Minibinder mutants against a Rotaria NHL repeat protein

The target is an NHL repeat-containing protein from Rotaria sp. Silwood2, possibly a single domain of it.

Target sequence: MGMNIPGGSTYYSPTALFLDLNDNLYINDYGNNWIKKLSTTNVITIVAAVNSSIGIFVDANQNVYYSSSTSHHVIEQTLSGATRRVAGNSTRGSSLFQLDTPAGIYLDSNSSIYIADMDNHRVIKWLMNATSGVIVGGGNGQGTALNQLDTPTFVLVDQYGTVYVSETRNNRVTKWLPGSSTGIVIAGGSAGAALNQLYTNYGMKFDTTGNLYVADCASYC

Starting binder, 67 residues: MISLNLDDPAMRNALRRLLIAAGVPDPEGQEAALRRLFDGATTDEEYERAFLEFADELRRLVREARQ

The predicted pose of the binder on its target:
Amino acid sequence: MGMNIPGGSTYYSPTALFLDLNDNLYINDYGNNWIKKLSTTNVITIVAAVNSSIGIFVDANQNVYYSSSTSHHVIEQTLSGATRRVAGNSTRGSSLFQLDTPAGIYLDSNSSIYIADMDNHRVIKWLMNATSGVIVGGGNGQGTALNQLDTPTFVLVDQYGTVYVSETRNNRVTKWLPGSSTGIVIAGGSAGAALNQLYTNYGMKFDTTGNLYVADCASYC
Amino acid sequence: MISLNLDDPAMRNALRRLLIAAGVPDPEGQEAALRRLFDGATTDEEYERAFLEFADELRRLVREARQ
Repeated sequence: MGMNIPGGSTYYSPTALFLDLNDNLYINDYGNNWIKKLSTTNVITIVAAVNSSIGIFVDANQNVYYSSSTSHHVIEQTLSGATRRVAGNSTRGSSLFQLDTPAGIYLDSNSSIYIADMDNHRVIKWLMNATSGVIVGGGNGQGTALNQLDTPTFVLVDQYGTVYVSETRNNRVTKWLPGSSTGIVIAGGSAGAALNQLYTNYGMKFDTTGNLYVADCASYC
Repeated sequence: MISLNLDDPAMRNALRRLLIAAGVPDPEGQEAALRRLFDGATTDEEYERAFLEFADELRRLVREARQ
């Protein structure tokens, strides 16, 4: 149970959930700022101490990637416990070397890291071992224009490299084809409704290696 | 012990994102069903049991969606 905050009757804790390909469940432990792992034999271990982690991704080798919205970076932790910073330079900012309040993350099969760079209103793609990222969505200021994002918090990438972004403040999901400077609105209303529309309109499935496949015409082809 | 507050909108959204990313059908309905596993839990032991049940059901849903 969370603690009451002086001057407020509830508080918002950062939360992240992920289920890996081996059925280990990763959770930002409410109130303790830890990512914990629950194994299939119900053994609980601590993966990381994080502050305000919103994004978790675990690859097929059980490397854990997590964003820290307050440290402005993405960390990789290997199964052996070794850690390294894989995106951002831990200084808040809008340059291509920096992140500002990173939220949801996604890794593709080449270990490129797609980051909902929330307070920069962009999605940035960071190749593994790169020192900077490349903007793949938004990055033209906060707003409703099709070349803009507003408060991206969730990102998915399909087998073609198409980026799907949930924009919390715009209450929409936008689709960004590789190389495109504009997005296409594919779902709207509220943030929750937009996420549900992603599934119903685009028939999504992960394969056994973690690649996202999107049926391109489930509703009309 | 793991703290999981499904009354928190942020946690509900995190669960929906997980279900959508996994390709689970009816992610809003499944989020609500998973949340209801905690209904009536008032002791630490009841909460732990509900949490383990939640984890098992989540695993089942995702496993089925991956096939």

Every structure and every effect of a swap described here is inferred from computer predictions, not measured.

1. Binder R17, in helix 1, rests against target F154, while L58 in helix 3 grazes target L19 and L25. True or false: R17->M/L58->E is predicted to bind less tightly than the starting design. True, by a wide margin, and the start remains the running best. The mutant cannot be placed on the target with confidence. A charged glutamate beside two leucines may be costly, though the loss of the charge at 17 could also matter.

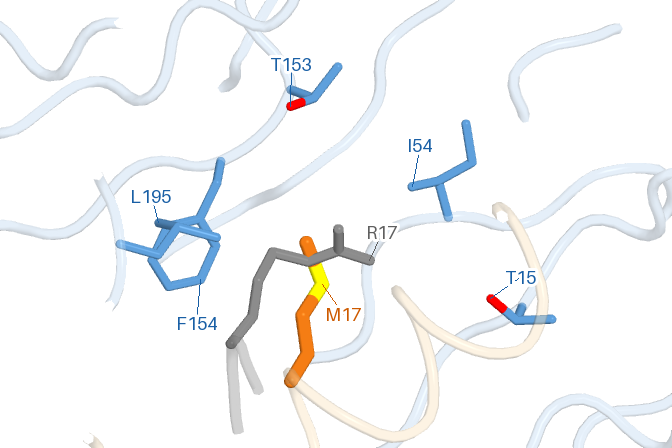
R17->M, laid onto the earlier design's pose near target T15, F154 and L195, with the old side chain gray, the new one orange and target residues blue. Dashes in these pictures mark polar contacts in a single prediction; the text counts only contacts that most of the models share.

2. Binder F54, in helix 3, brushes target L25, and the backbone of terminal Q67 hydrogen-bonds to target K205. Would F54->Y/Q67->N be predicted to bind more weakly than the running best, or more strongly? More weakly, most likely. Y54 just reaches target L17, N67 has no steady partner, and the binder shifts, gaining some contacts but leaving target L195, Y199 and F206. The added hydroxyl may suit these leucine surroundings poorly.

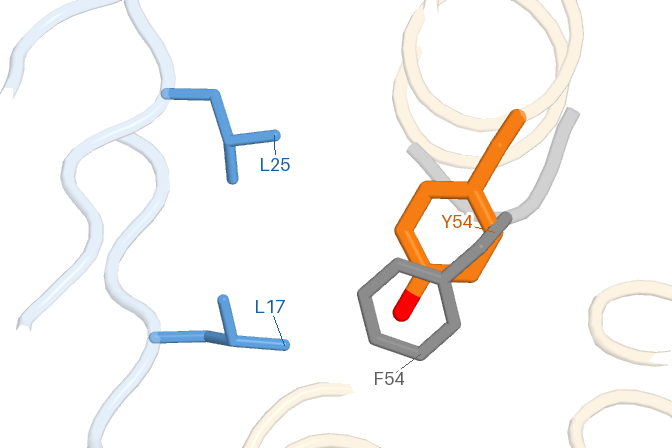
F54->Y beside target L17 and L25.

3. Binder L4, in the opening loop, lightly touches target L17, I27 and Y30, and binder R17 lies against target F154. Is predicted binding lost with L4->I/R17->K? No, it is gained, and this mutant becomes the running best. I4 only skims target L17, but K17 meets both F154 and L195, and binder A14 now reaches target A16. Lysine's slim, flexible chain may fit between hydrophobic groups while keeping its charge, although either swap could be responsible.

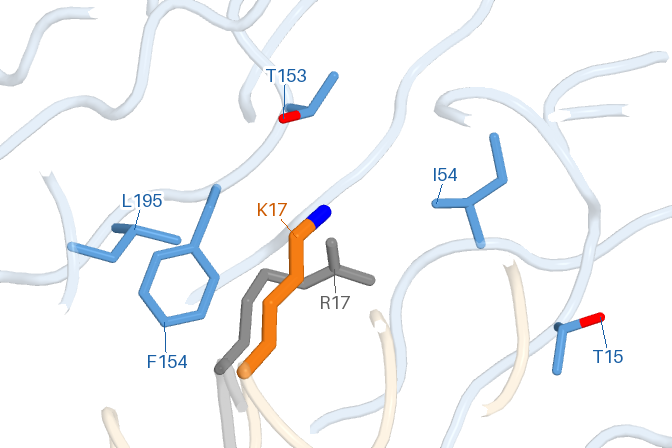
R17->K among target T15, F154 and L195.

4. Binder L18, in helix 1, sits on target L17 and F18, and loop residue G23 is at the edge of target Y199. Should we worry that L18->S/G23->S might wreck binding? Yes, binding is predicted to worsen greatly. The pose shifts, with S18 hydrogen-bonding to the backbone of target L17, and S23 bonding to that of M204 and touching K205. These polar links probably cannot replace a leucine's hydrophobic packing, and losing a flexible glycine may add strain.

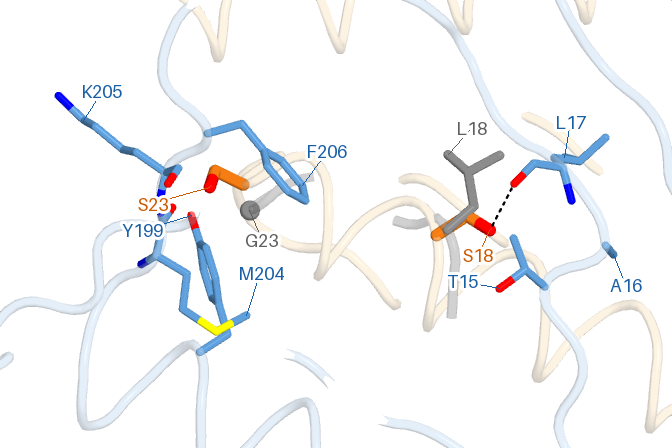
L18->S/G23->S with target L17, Y199, M204 and K205.

5. Binder M1 hydrogen-bonds through its backbone to target K36, and L6, in the same loop, has no steady target contact. True or false: M1->A/L6->I is predicted to bind less tightly than the running best. True. A1 keeps the bond and I6 still has no partner. Farther away, binder R66 gains a bond to the backbone of target L19, and binder A21 leaves target F206. The contacts at the swapped positions do not explain the decline.

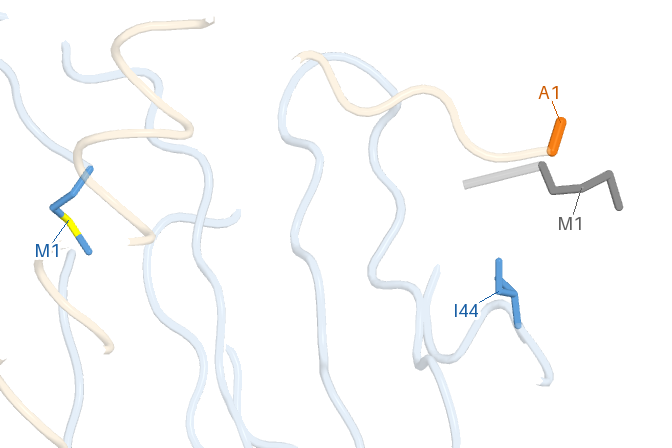
M1->A near target M1 and I44.

6. Binder K17 contacts target F154 and L195, while binder F54 grazes target L25. Would K17->R/F54->V be predicted to bind more weakly or more strongly? Much more weakly. R17 keeps F154 and bonds to the backbone of target T15, but V54 has no steady contact, and the shifted binder loses L195 and F206. Arginine was tolerated in the start, which casts suspicion on valine: it is smaller, favors helices less, and may support the binder's fold poorly.

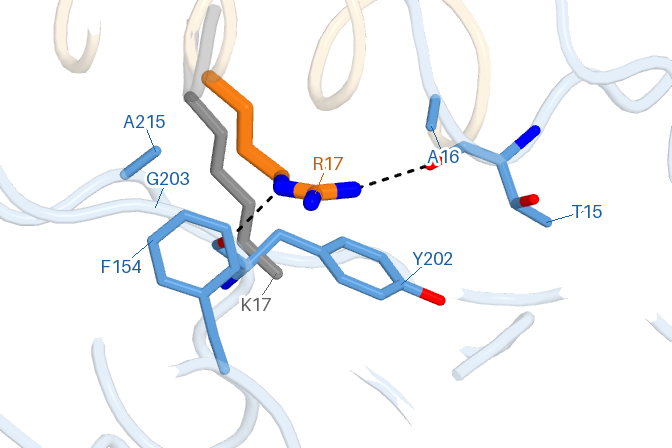
K17->R near target T15, A16 and F154, with the old binder laid onto the new pose.

7. Binder A14, in helix 1, lies against target T15 and A16, and E28 in helix 2 hydrogen-bonds to target N196. Is predicted binding lost with A14->E/E28->K? Yes, it declines. E14 keeps only T15, K28 finds no steady partner, and the binder moves, losing contacts with target L19, L195 and F206. Glutamate may be too large where helix 1 runs close to the target, and the lost hydrogen bond may contribute.

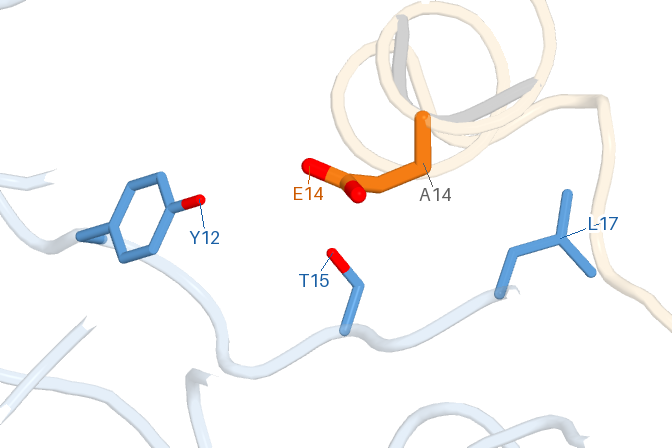
A14->E near target Y12, T15 and L17, with the old binder laid onto the new pose.

8. Binder A21, in helix 1, touches target F206, while Y47 in helix 3 makes no steady target contact. Is there reason to fear that A21->R/Y47->H will spoil binding? No, the pair is predicted to enhance it, and both swaps enter the running best. R21 extends along target F18, F154, L156 and F206 and hydrogen-bonds to the backbone of I56. Its long chain and flat tip seem to fill space that alanine left open. H47 has no steady contact, so R21 is the likelier source of the gain.

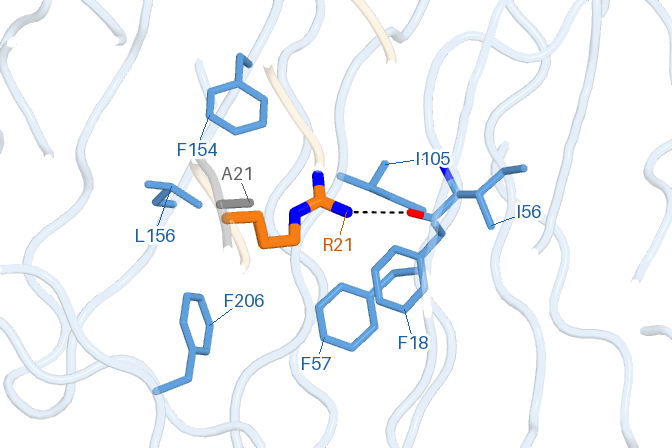
A21->R among target F18, I56, F154, L156 and F206.

9. Binder K17 now leans on target F154, and binder R21 spans target F18, F154, L156 and F206 while bonding to I56. True or false: K17->R/R21->A is predicted to bind less tightly than the running best. True. R17 still touches F154, but A21 holds on to nothing, and contacts from binder A14 to target L17 and binder P25 to target Y199 disappear. This fits a need for reach at 21, though both swaps may share the cost.

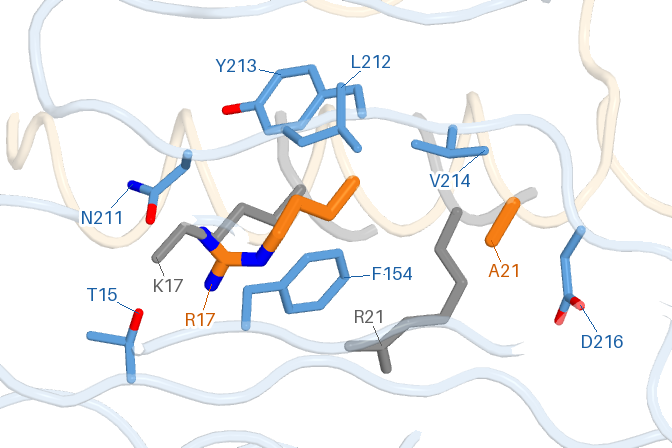
R21->A/K17->R with target T15, F154 and the stretch N211 to V214.

10. Binder M11, in helix 1, contacts target T15, L17 and D29, and binder R21 fills the patch around target F18 and F154. Would M11->F/R21->A be predicted to bind more weakly or more strongly? Far more weakly. F11 meets only target P14, A21 again lacks a partner, and the pose shifts, taking binder I4 off target I27 and binder F51 off target L25. A rigid ring at 11 may crowd the interface, compounding the loss of arginine.

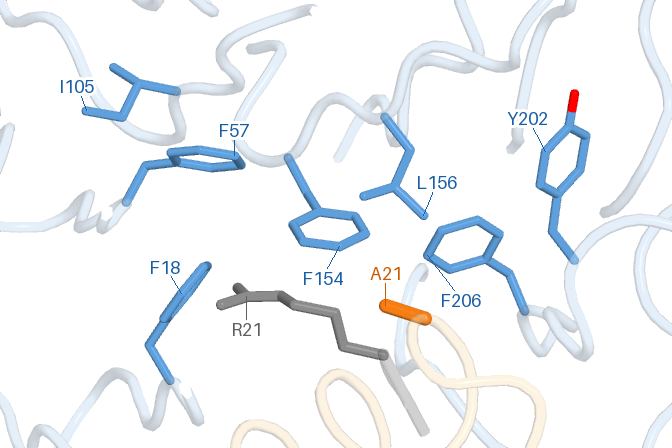
R21->A near target F18, F154, L156 and F206.

11. Binder M1 only brushes target K36, and L52 in helix 3 rests on target L38 and N42. Is predicted binding lost with M1->F/L52->Y? Yes, it falls. F1 grazes K36 and I44, and Y52 keeps leucine's partners, yet binder I4, M11 and R21 lose target I27, D29 and F154, respectively. The larger rings add little and may disturb the fit elsewhere, but the local contacts give no clear cause.

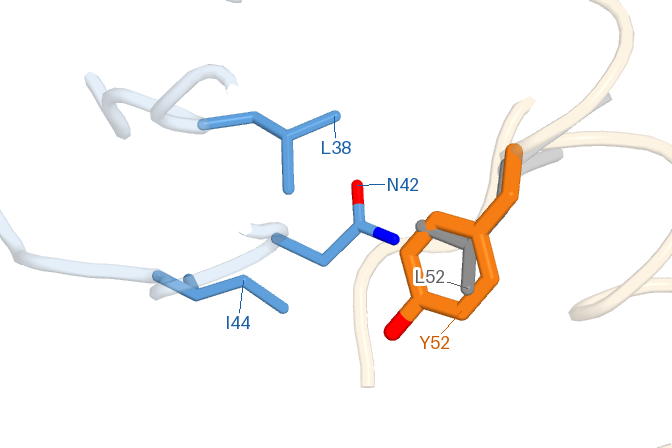
L52->Y beside target L38, N42 and I44.

12. Binder L18 lies on target L17 and F18, and F51 in helix 3 covers target L25, I27 and L38. Should we worry about L18->W/F51->Y? Yes, predicted binding is far worse, and no reliable pose emerges. Tryptophan may overfill the space at 18, while tyrosine brings a hydroxyl to a greasy patch. Together with the serine mutant, this suggests that 18 suits a medium-sized hydrophobic residue, though neither swap there is tested alone.

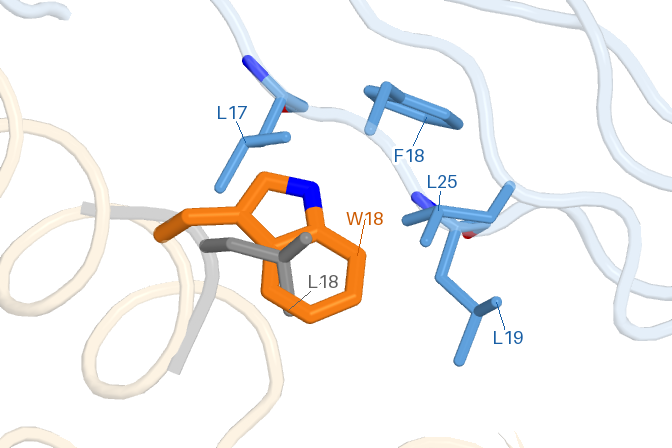
L18->W, laid onto the earlier design's pose near target L17, F18, L19 and L25.

13. Binder P27, in helix 2, skims target N196, and A55 in helix 3 lightly touches target L25 and L38. True or false: P27->N/A55->M is predicted to bind less tightly than the running best. True, and by a lot. M55 reaches target L25, I27, L38 and I44, but the binder sits in a different pose, and N27 has no steady contact. Methionine may prop helix 3 out of place, or losing proline may alter helix 2.

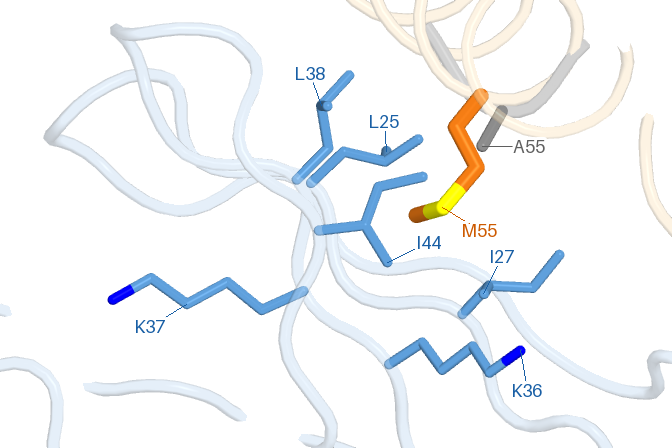
A55->M near target L25, I27, L38 and I44, with the old binder laid onto the new pose.

14. In helix 1, binder N13 grazes target Y11 and binder I20 sits against target L195. Would N13->F/I20->R be predicted to bind more weakly or more strongly? Much more weakly, with the binder's placement left uncertain. Arginine puts a charge where isoleucine made a hydrophobic contact, and phenylalanine adds bulk at the rim. Either is a plausible cause, but there are no trustworthy new contacts to judge by.

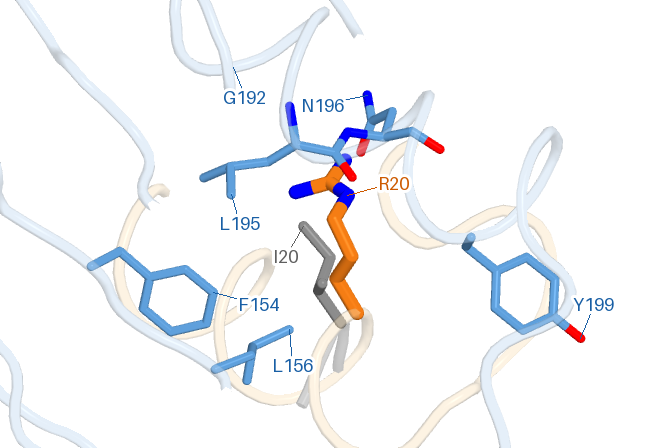
I20->R, laid onto the earlier design's pose near target F154, L156 and L195.

15. Binder I2, in the opening loop, contacts target I27, K36 and I44, and binder M11 touches target T15, L17 and D29. Is predicted binding lost with I2->E/M11->A? No, it improves, and the running best takes both swaps. E2 forms a salt bridge with K36 and keeps I44, while A11 settles against target S13 and P14. The pose shifts, giving up some contacts with target L17, L25 and I27, but binder S3 gains target Y11 and binder I4 gains Y12 and P14. The small alanine may let the loop draw in, with the charge pair helping to hold it.

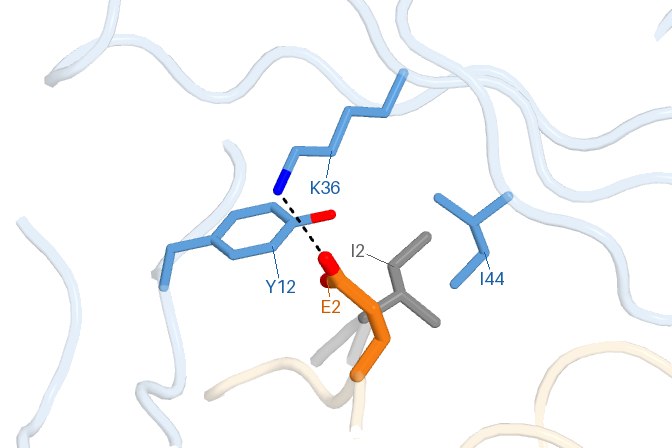
I2->E near target Y12, K36 and I44, with the old binder laid onto the new pose.

16. In helix 3, binder D44 hydrogen-bonds to target S9 and Y11. Binder R59 contacts target L19, D23 and T40 and bonds to the backbone of D23, L38 and S39. Might D44->A/R59->G wreck binding? Yes, a large drop is predicted, and the mutant has no dependable pose. Neither replacement can make those side-chain hydrogen bonds, and glycine tends to loosen a helix, so the binder probably loses anchors at both sites.

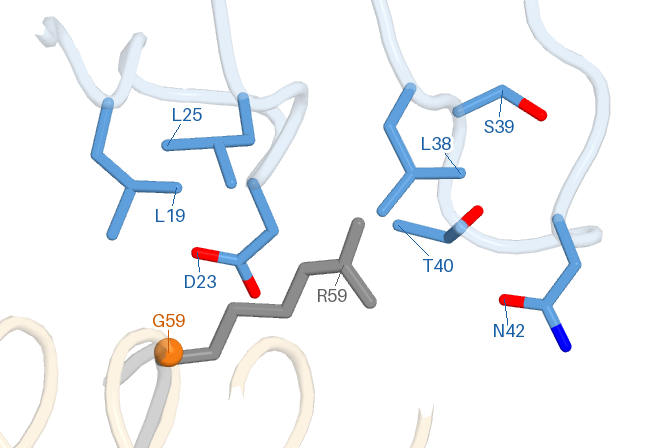
R59->G, laid onto the earlier design's pose near target L19, D23, L38, S39 and T40.

17. Binder P9, in helix 1, has no steady target contact, while binder A11 nestles against target S13 and P14. True or false: P9->L/A11->K is predicted to bind less tightly than the running best. True, far less tightly. L9 just reaches target T168, and K11 only skims P14, T15 and I54. As the pose shifts, binder E2 loses its salt bridge and binder S3 leaves target Y11. Lysine probably needs more room than this pose offers, though removing proline may matter too.

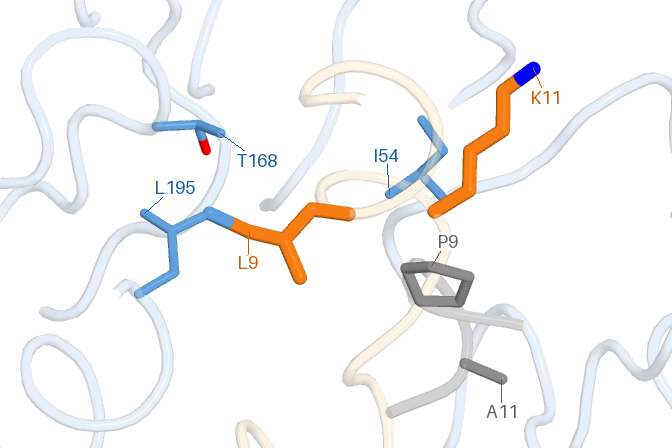
P9->L/A11->K near target I54, T168 and L195, with the old binder laid onto the new pose.

18. Binder E2 pairs with target K36 and touches I44, while the backbone of binder N5 hydrogen-bonds to target Y12 and S13. Would E2->F/N5->D be predicted to bind more weakly or more strongly? Probably neither; the two are roughly equal, and the running best stands. F2 lies on target I27, K36 and I44. D5 keeps the backbone link to Y12, contacts target G2, M3 and Y11, and bonds to M3's backbone. These gains may offset the missing salt bridge, which therefore seems replaceable.

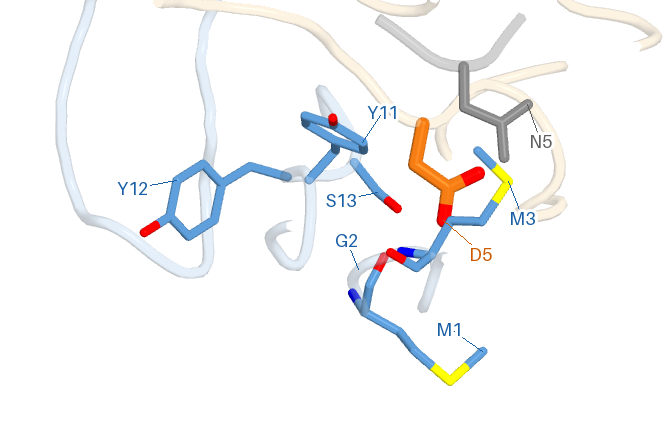
N5->D among target G2, M3, Y11, Y12 and S13.

The best design overall is the one from mutant 15, carrying I2->E/L4->I/M11->A/R17->K/A21->R/Y47->H. It is predicted to bind far better than the start, and its modelled interface is confident.

Final binder: MESINLDDPAARNALRKLLIRAGVPDPEGQEAALRRLFDGATTDEEHERAFLEFADELRRLVREARQ

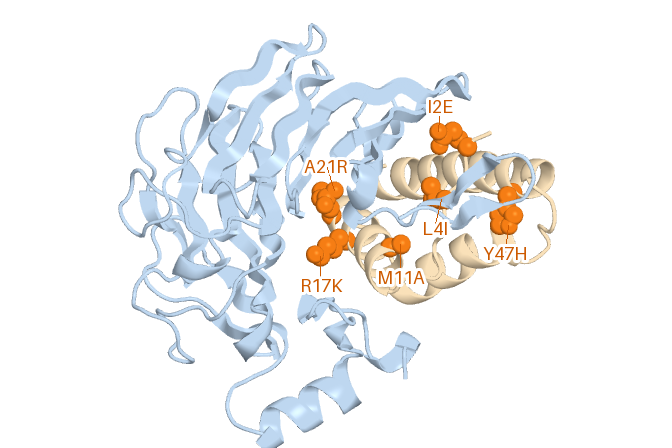
The whole final complex, with the target pale blue, the binder pale orange and the side chains that differ from the start as orange spheres.

Because the swaps come in pairs, preferences at single positions remain inferences. Along helix 1, the predictions favor small side chains at binder 11 and 14, close to target S13 through A16, and leucines at 15 and 18 against the hydrophobic strand bearing target L17 and F18. They favor lysine at 17 and isoleucine at 20 beside target F154, and a long arginine at 21 reaching F18 and L156.

On helix 3, they favor hydrophobic binder F51, L52 and V62 over target I27, L38 and L19, with F54 and a small A55 retained. Polar anchors flank these: binder D44 bonds to target S9 and Y11, R59 bonds to the target backbone, and R63 pairs with target D23. The binder's opening loop lies along target Y11 to P14, held partly by backbone bonds from position 5, and position 2 appears to accept either an acid or a hydrophobic group beside target K36.

The predictions disfavor bulk at binder 11, 14 and 55, much smaller or larger residues at 18, and new charges or hydroxyls against the hydrophobic patches. They also weigh against trimming R21, D44 or R59, and against adding contacts at the price of pushing the rest of the binder out of place.